# Nanobody Substitutions against a Pyridoxamine 5'-Phosphate Oxidase-like Domain

## Target and starting design

The target is a pyridoxamine 5'-phosphate oxidase N-terminal domain-containing protein from the Terrabacteria group; the sequence shown may be one domain of it. Proteins of this family typically bind flavin cofactors. All structures and binding outcomes here are computed, not measured.

Target sequence: MTTLQEAFELARADQGLAVVATLRADGTIQSSVVNTGVLEHPVTGETVLAFVAHGKVKLANLRTRPQATTTFRRGWQWATVEGRAELAGPDDPQPWLDSERLRLLLREIFVAAGGTHDDWSEFDRVMDADRRTAVLVRPDRIYSNPVAQTSEATGT

The binder is a nanobody, numbered sequentially along the chain.

Starting binder sequence: QVQLVESGGGLVQAGGSLRLSCAASGIDFSLEALAWYRQDPGKQRALVARIVIAGNTKYDDSVKGRFTISRDNAKNTVHLQMNSLKPEDTAVYYCNARWGRIGLNYWGQGTQVTVSS

The two are predicted to dock like this:
């Protein structure tokens, strides 16, 4: 059984880059690339997959249809995380999150995605100006191709 | 200015009980994960008990069934009820409030717990 940490490991060295798919109202799929990280949910302590977004279509999809499917790949290896998104941002308020905690959460996600920054005030200003939103995905199902060292021999 | 102030430590005989309390000013405990850590001489601080915002708890195996962490957000306090105390529970106990891995991380001054035979 593939864990979230194991799936994320495929992208750890590549700033957590992953393809995320969301559902439009007409049932079609929208895909985009995001920088993901793994962190503990601030309220529940559960391990979640997270990314920062401000794309209007992706956020609109997730507000009404919270299914988010995220795929990591590295060469021939891949892993997919199916889950449900929780949004936290200036347009998606949460009772557990004030403005200071939102700034901290966006920093947490950035660092979890492998980011480094030497001026957190500048980071916060940019995130606020862009109205950046935290997307926290609780995994429902995680799957991958077979273990790379032996699975490549099967040719499937 | 954030301050966490522990109380309730002291000397107790084995088998006895203590209740540690931690009161905070300058920070809202309802927005924090709270914990008690212990430190033995020459060692790093070790987690004893943790309570997240949602109320879920986690305990070190050595204290399960004997210690209970609880929070009172209205009073801005966190407690550790320590029952069936053993000499190996002797340590300095620290209150901790944390938000995230790199975000906020505050510590109290520590309170000594000494359990005699």
């Amino acid at each position: 059984m593939t864990t979230l940490q194991e799936a994320f490991e495929l992208a750890r060295a590549d700033q957590g880059l992953a393809v995320v798919a969301t559902l439009r109202a007409d049932g079609t799929i929208q895909s985009s690339v995001v920088n993901t990280g793994v962190l503990e949910h601030p309220v529940t302590g559960e391990t979640v997959l997270a990314f920062v977004a401000h794309g209007k279509v992706k956020l609109a999809n997730l507000r009404t249809r919270p299914q988010a499917t995220t795929t990591f790949r590295r060469g021939w290896q891949w892993a997919t995380v199916e889950g449900r998104a929780e949004l936290a941002g200036p347009d998606d308020p949460q009772p557990w999150l004030d403005s200071e905690r939102l700034r901290l959460l966006l920093r947490e996600i950035f660092v979890a995605a492998g980011g480094t920054h030497d001026d957190w005030s500048e980071f916060d200003r940019v995130m606020d100006a862009d109205r950046r939103t935290a997307v926290l995905v609780r995994p429902d199902r995680i799957y991958s191709n077979p273990v790379a060292q032996t699975s490549e021999a099967t040719g499937t | 200015q954030v301050q966490l102030v522990e109380s309730g430590g002291g000397l107790v005989q084995a088998g006895g009980s203590l209740r540690l309390s931690c009161a905070a000013s300058g920070i809202d405990f309802s927005l924090e994960a709270l914990a008690w850590y212990r430190q033995d001489p020459g060692k790093q601080r070790a987690l004893v008990a943790r309570i997240v915002i949602a109320g879920n708890t986690k305990y070190d195996d050595s204290v399960k069934g004997r210690f209970t962490i609880s929070r009172d957000n209205a009073k801005n306090t966190v407690h550790l009820q320590m029952n069936s105390l053993k000499p190996e529970d002797t340590a300095v106990y620290y209150c901790n409030a944390r938000w995230g891995r790199i975000g906020l991380n505050y510590w109290g001054q520590g309170t000594q717990v000494t359990v005699s035979s």

The site has two parts. One is a strand and loop running from Glu40 to Gly45, with Pro42, Val43 and Thr44 at its center. The other is helical and mixes the nonpolar Leu104, Leu105 and Val111 with the charged Arg101, Arg107 and Glu108. In the starting design, CDR2 lies along the strand and loop, CDR3 covers the helical part, and CDR1 reaches target Arg101. Each design below is made from the best design so far.

## Glu32→Tyr

In CDR1, binder Glu32 forms a salt bridge with target Arg101. The predicted binding outcome for Glu32→Tyr, with the starting design as the point of comparison, is a gain, and the substitution is carried forward. Tyr32 replaces the salt bridge with a hydrogen bond to Arg101. An uncharged aromatic residue seems to suit this position better than an acid, though the contacts alone do not show why.

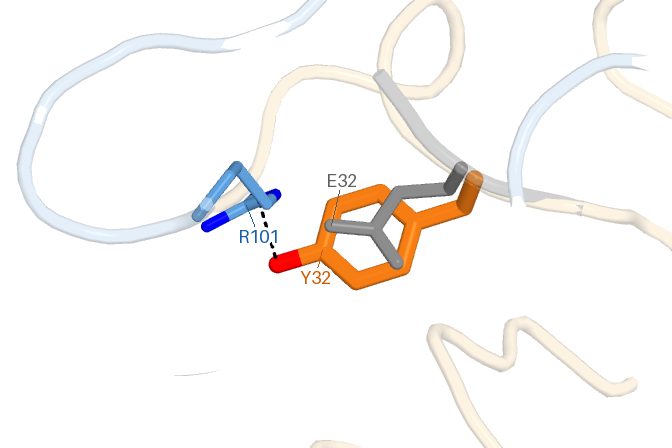
Close-up of Glu32→Tyr with target Arg101; the old side chain is gray, the new one orange and the target's residues blue. Here and below, any dashes link polar atoms that lie close in one sampled model; the text goes by what most predictions agree on, which may be fewer bonds.

## Ala33→Phe

Next to it, Ala33 makes no steady contact with the target. Regarding the target, the Ala33→Phe variant is predicted to be a better binder than the best design so far, and it is carried forward. Phe33 now rests against target Pro42, Val43 and Gly45, and binder Asn56 gains a hydrogen bond to the backbone of Thr44. The likely reason is that a large nonpolar ring fills space that alanine leaves empty.

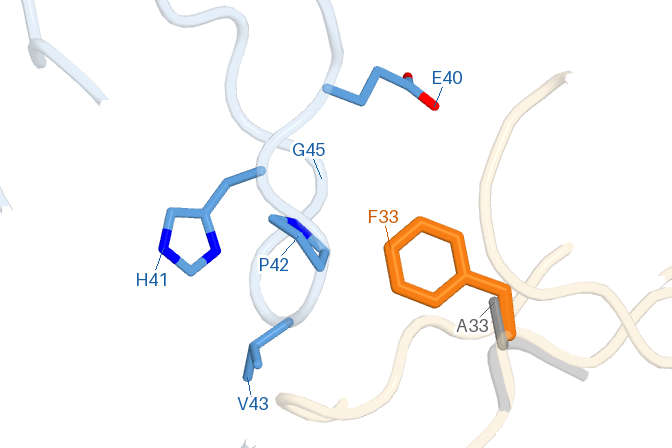
Close-up of Ala33→Phe with target Glu40, His41, Pro42, Val43 and Gly45.

## Val52→Thr with Gly103→Ser

Val52 in CDR2 sits against target Thr44, while Gly103 in CDR3 offers a backbone hydrogen bond to Glu108. In silico, the double variant's affinity improves over the best design so far, and both substitutions are carried forward. Thr52 keeps its contact with Thr44 and adds a hydrogen bond to the backbone of Val43. Ser103 keeps the backbone bond, adds a side-chain bond to Glu108 and touches target Leu104. Leu31 also trades its packing on Arg101 for a backbone hydrogen bond to it. Small polar side chains plausibly help here, but the gain cannot be divided between the two.

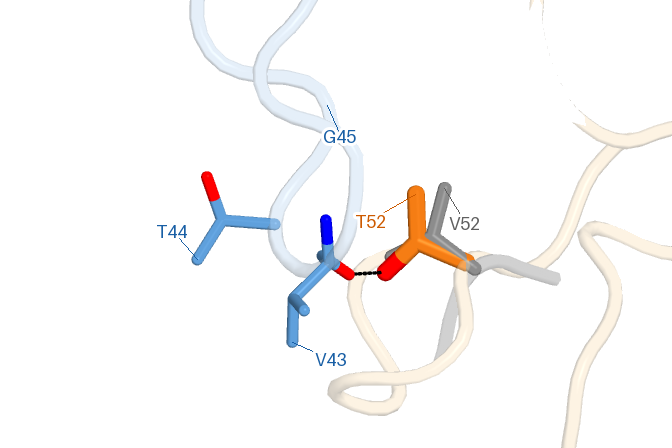
Close-up of Val52→Thr with target Val43, Thr44 and Gly45.

## Thr52→Asn

Thr52 bonds to the backbone of Val43 and packs against Thr44. Introduced into this binder, Thr52→Asn is predicted to be a severe setback for binding, and it is not kept. Asn52 bonds to the backbone of Thr44 instead, and neighboring Ala54 loses its backbone bond to Val43. Binder Arg98 gains a salt bridge with Glu40, without rescuing the prediction. Asparagine is polar too, but its larger side chain probably disturbs the fit of CDR2.

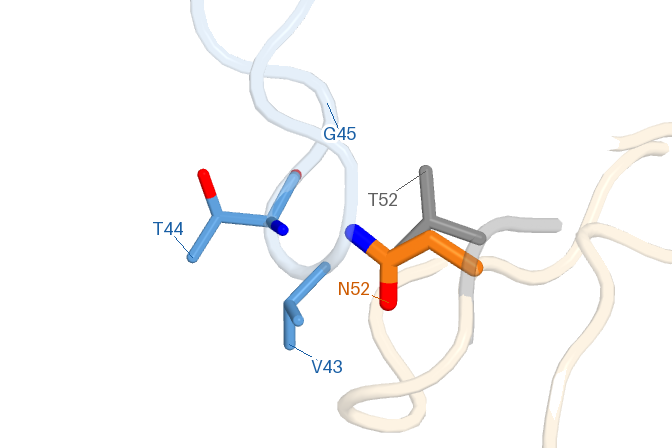
Close-up of Thr52→Asn with target Val43, Thr44 and Gly45.

## Tyr32→Phe

This substitution removes only the hydroxyl of Tyr32, the group behind its hydrogen bond to target Arg101. The modeled complex suggests that Tyr32→Phe, versus the best design so far, leaves binding to the target about the same; tyrosine stays. Phe32 has only slight contact with Arg101. The hydrogen bond therefore appears to contribute little on balance.

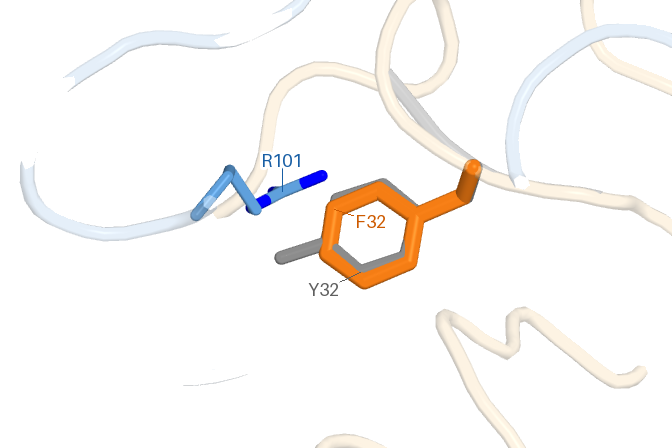
Close-up of Tyr32→Phe with target Arg101.

## Gly100→Arg

Gly100, in CDR3, makes only a marginal contact with target Glu108. The predicted binding outcome for Gly100→Arg, with the best design so far as the point of comparison, is a large loss, and glycine stays. Arg100 does gain a salt bridge with Glu108 and a hydrogen bond to the backbone of Glu40. Meanwhile, Trp99 leaves Leu104 and Leu105 for target Trp96, and Tyr32 loses its bond to Arg101. The bulk of arginine probably costs more nonpolar contact than its charge returns.

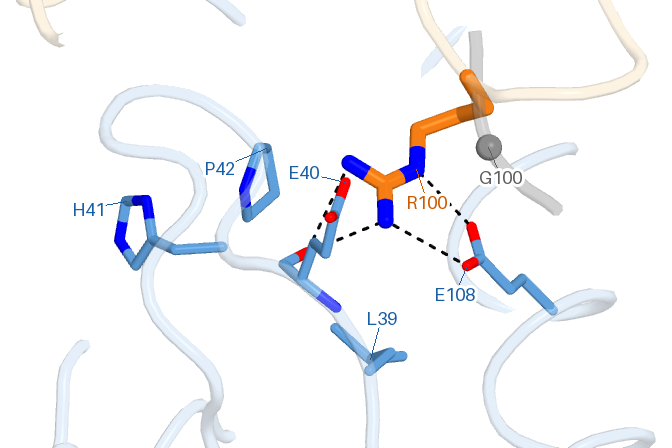
Close-up of Gly100→Arg with target Leu39, Glu40, His41, Pro42 and Glu108.

## Thr52→Val with Trp99→Leu

Here Thr52, with its bond to the Val43 backbone, changes together with Trp99, which covers target Pro42, Leu97, Arg101, Leu104 and Leu105. Regarding the target, the double variant is predicted to be a far worse binder than the best design so far, and neither substitution is kept. The model does not place this complex reliably, so no new contacts can be read. Losing the broad tryptophan ring may matter, but the two changes are not separated.

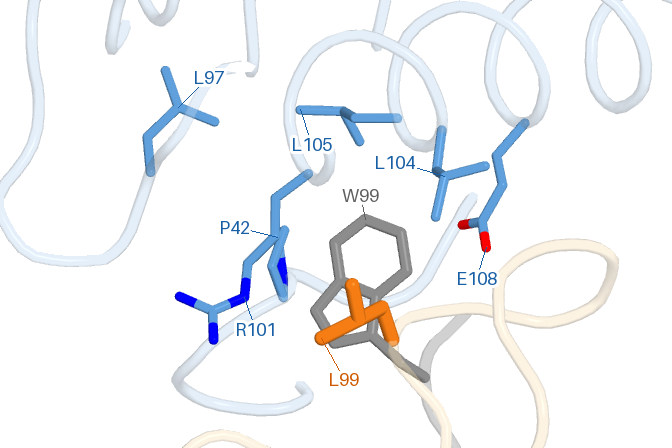
Close-up of Trp99→Leu with target Pro42, Leu97, Arg101, Leu104, Leu105 and Glu108.

## Phe33→Tyr with Thr52→Asn

Phe33 packs against Pro42, Val43 and Gly45, and Thr52 holds the neighboring Val43 backbone. In silico, the double variant's affinity declines steeply relative to the best design so far, and both original residues stay. Again the predicted placement is too uncertain to assign contacts. Thr52→Asn alone is already predicted to be far worse, so it may account for much of the loss.

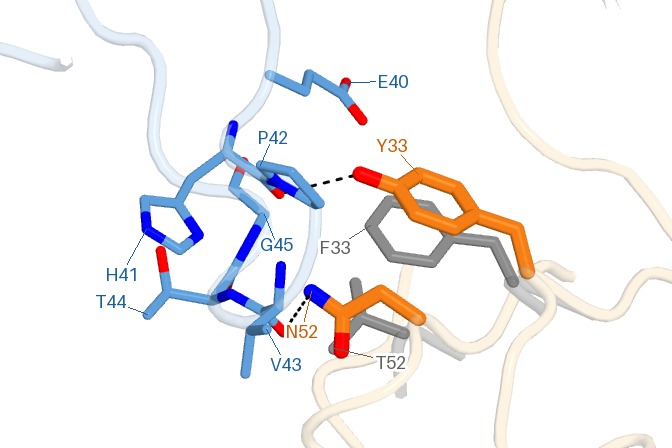
Close-up of Phe33→Tyr and Thr52→Asn with target Glu40, His41, Pro42, Val43, Thr44 and Gly45.

## Ser103→Thr

Ser103 touches target Leu104 and bonds to Glu108 through both backbone and side chain. Introduced into this binder, Ser103→Thr is predicted to be a major setback for binding, and serine stays. Yet Thr103 keeps all of these contacts and adds packing on Glu108. The contacts do not explain the loss; crowding by the extra methyl group is one possibility.

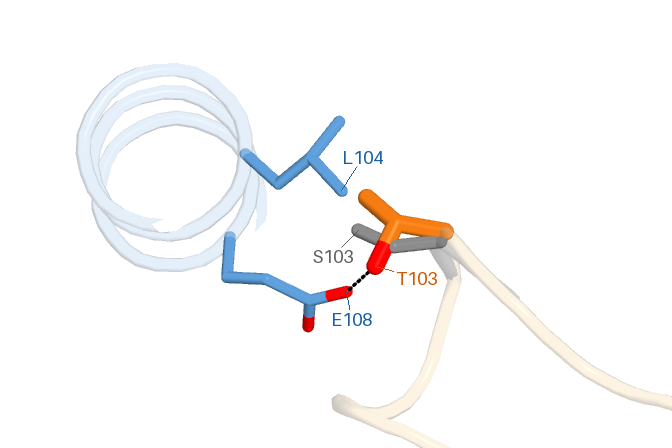
Close-up of Ser103→Thr with target Leu104 and Glu108.

## Tyr32→Lys with Arg50→Glu

Tyr32 bonds to target Arg101, and Arg50 in CDR2 forms a salt bridge with target Glu40. The modeled complex suggests that the pair of substitutions, versus the best design so far, greatly loosens binding to the target; neither is kept. Lys32 has no steady contact, and Glu50 places a negative charge near Glu40. Arg98 forms a salt bridge with Glu40, but this does not offset the change. Like charges probably contribute to the loss, though the share of each substitution is unknown.

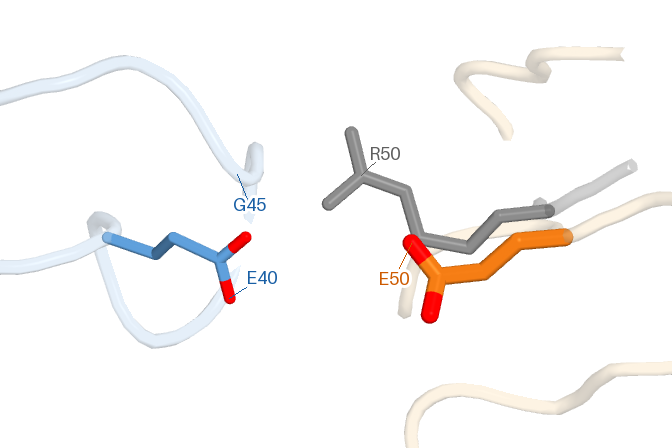
Close-up of Arg50→Glu with target Glu40 and Gly45.

## Phe33→Tyr

Tested alone, this substitution adds a hydroxyl to the ring that packs on Pro42, Val43 and Gly45. The predicted binding outcome for Phe33→Tyr, with the best design so far as the point of comparison, is a loss, and phenylalanine stays. Tyr33 gains hydrogen bonds to the backbones of His41 and Gly45 but keeps packing only on Pro42. The added polarity seems poorly suited to this nonpolar contact.

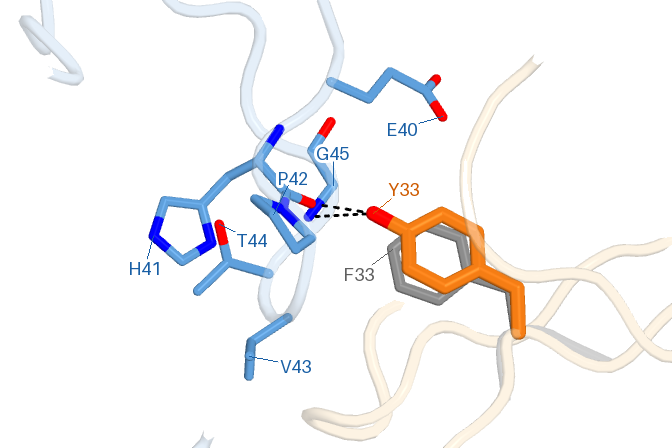
Close-up of Phe33→Tyr with target Glu40, His41, Pro42, Val43, Thr44 and Gly45.

## Arg101→Lys

Binder Arg101, in CDR3, contacts target Glu108 through a backbone hydrogen bond. Regarding the target, the Arg101→Lys variant is predicted to be about as good a binder as the best design so far, which keeps its arginine. Lys101 makes the same backbone bond. Both side chains are positively charged, and the listed contact depends on neither.

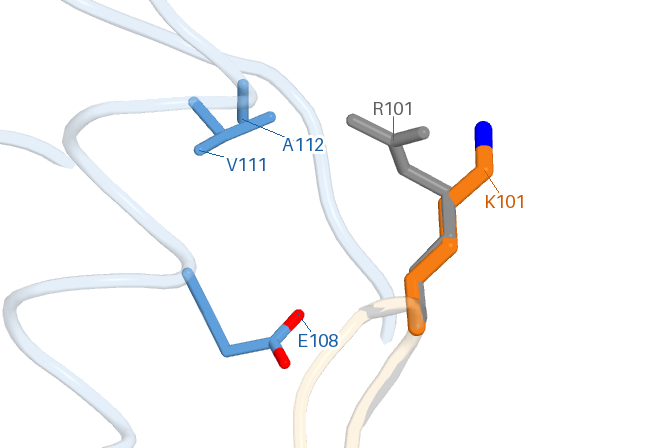
Close-up of binder Arg101→Lys with target Glu108, Val111 and Ala112.

## Phe33→Leu

This substitution keeps position 33 nonpolar but removes the ring that rests on Pro42, Val43 and Gly45. In silico, the Phe33→Leu variant's affinity declines relative to the best design so far, and phenylalanine stays. Leu33 has no steady target contact, and both the Arg50 salt bridge with Glu40 and the Leu31 backbone bond to Arg101 disappear. Leucine is probably too small to replace the aromatic surface.

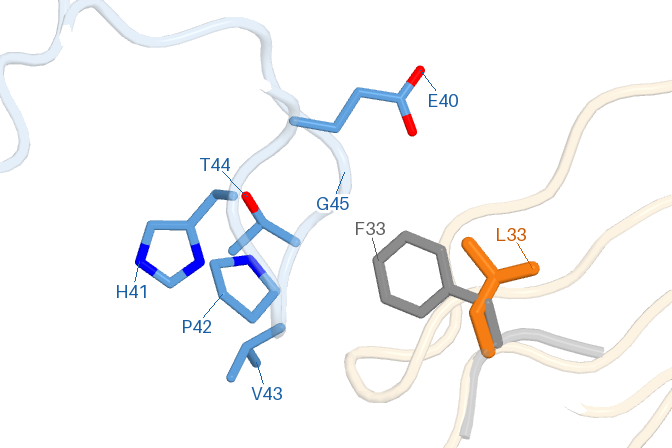
Close-up of Phe33→Leu with target Glu40, His41, Pro42, Val43, Thr44 and Gly45.

## Tyr32→Lys with Ala54→Ile

Tyr32 bonds to target Arg101, while Ala54 packs on Val43 and Thr44 and shares a backbone-to-backbone hydrogen bond with Val43. Introduced into this binder, the pair is predicted to be a major setback for binding, and neither is kept. Lys32 sits near the like-charged Arg101. Ile54 keeps its packing, but the backbone bonds from positions 53 and 54 to Val43 are lost. Charge repulsion and added bulk are both plausible causes, and this design cannot separate them.

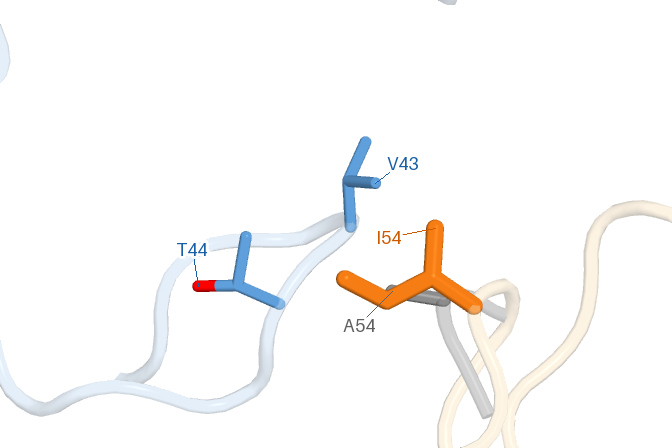
Close-up of Ala54→Ile with target Val43 and Thr44.

## Thr52→Leu

Thr52 again gives up its bond to the Val43 backbone and its packing on Thr44. The modeled complex suggests that Thr52→Leu, versus the best design so far, greatly loosens binding to the target; threonine stays. Leu52 makes only faint contact with Val43, Thr44 and Gly45, and the backbone bonds from Ile53 and Ala54 to Val43 vanish. Leucine is bulkier and cannot form the side-chain hydrogen bond, which likely hurts here.

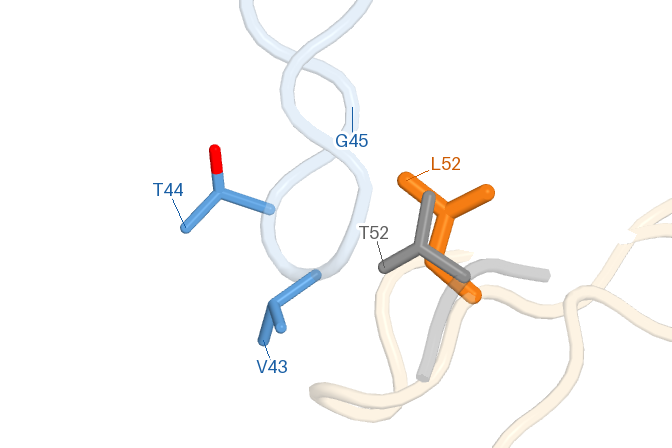
Close-up of Thr52→Leu with target Val43, Thr44 and Gly45.

## Phe33→Tyr with Thr52→Ser

Phe33 supplies nonpolar packing and Thr52 a hydrogen bond to the Val43 backbone. The predicted binding outcome for this pair, with the best design so far as the point of comparison, is a loss, and neither is kept. Tyr33 retains all the packing and bonds to the backbones of His41 and Gly45; Ser52 bonds to those of Val43 and Thr44. Only Tyr32's bond to Arg101 is lost. The contacts do not explain the result, although Phe33→Tyr is also predicted to be worse alone.

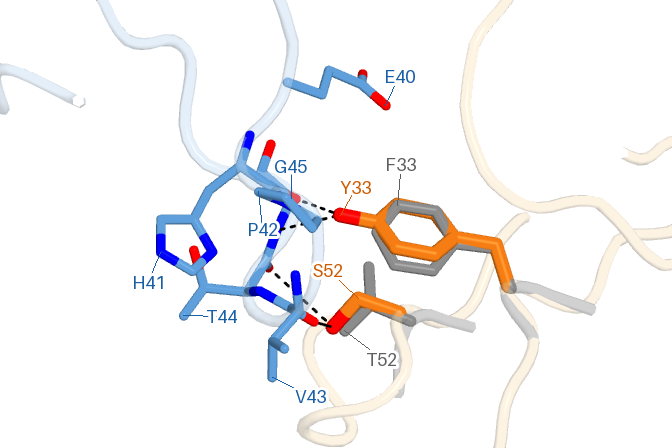
Close-up of Phe33→Tyr and Thr52→Ser with target Glu40, His41, Pro42, Val43, Thr44 and Gly45.

## Ser103→Asp

Ser103 bonds twice to target Glu108 and touches Leu104. Regarding the target, the Ser103→Asp variant is predicted to be a far worse binder than the best design so far, and serine stays. Asp103 forms a salt bridge with target Arg107, but both bonds to Glu108 are lost, as is the backbone bond from Ile102. A negative charge beside Glu108 is probably unfavorable.

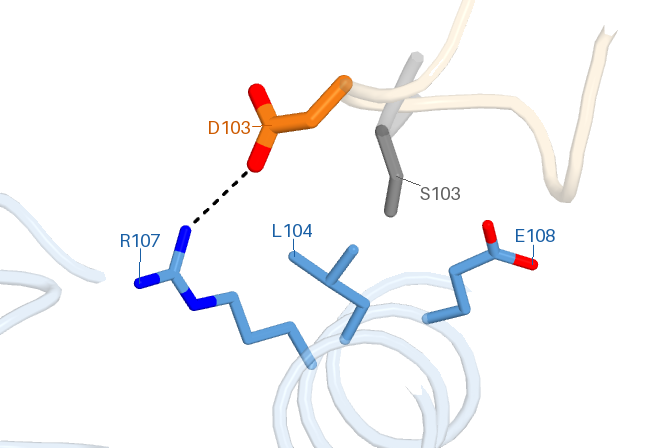
Close-up of Ser103→Asp with target Leu104, Arg107 and Glu108.

## Ile102→Lys

Ile102 packs on target Glu108 and Val111 and makes a backbone hydrogen bond to Glu108. In silico, the Ile102→Lys variant's affinity declines relative to the best design so far, and isoleucine stays. Lys102 keeps only a faint contact with Glu108, while Arg98 gains a salt bridge with Glu40. Exchanging a nonpolar side chain for a charged one probably sacrifices the contact with Val111.

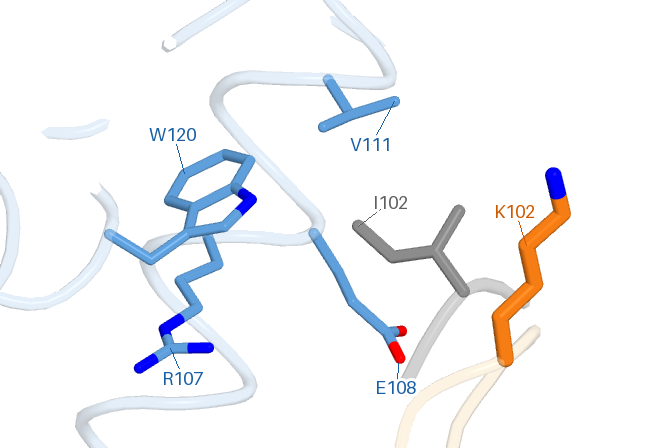
Close-up of Ile102→Lys with target Arg107, Glu108, Val111 and Trp120.

## The best design overall

The best design carries Glu32→Tyr, Ala33→Phe, Val52→Thr and Gly103→Ser. It is predicted to bind far better than the starting design, with a confidently modeled interface.

Final binder sequence: QVQLVESGGGLVQAGGSLRLSCAASGIDFSLYFLAWYRQDPGKQRALVARITIAGNTKYDDSVKGRFTISRDNAKNTVHLQMNSLKPEDTAVYYCNARWGRISLNYWGQGTQVTVSS

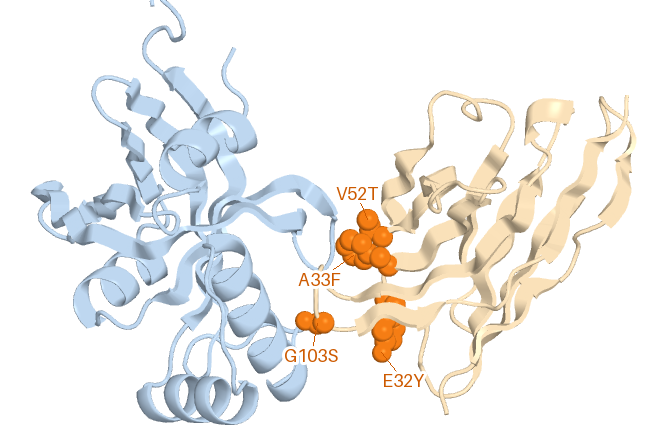
The whole final complex, with the target pale blue, the binder pale orange and the side chains that differ from the start as orange spheres.

## What this target wants from a binder

The predictions favor a nonpolar aromatic residue at position 33, against Pro42, Val43 and Gly45: phenylalanine outranks alanine, leucine and tyrosine. Position 32, near target Arg101, accepts tyrosine or phenylalanine about equally. Lysine appears there only in poor double variants, so its own effect remains open.

Along the strand and loop, position 52 favors threonine, while asparagine and leucine are each predicted to be far worse. Serine and valine are untested alone. The backbone bonds from Ile53 and Ala54 to Val43 look worth preserving, since they are disrupted in several poor designs. Arg50 pairs with Glu40, and an acid there is a doubtful choice, though it is tested only alongside another change.

On the helical side, Trp99 provides the broadest nonpolar contact, and Ile102 is preferred over lysine. Position 103 favors serine over the slightly larger threonine or the charged aspartate, although its original gain over glycine is shared with position 52. Gly100 is best left small, while position 101 tolerates arginine or lysine.

The broader lesson is that a new salt bridge or hydrogen bond does not guarantee a better prediction. The predictions favor additions that leave the surrounding nonpolar packing and backbone bonds intact.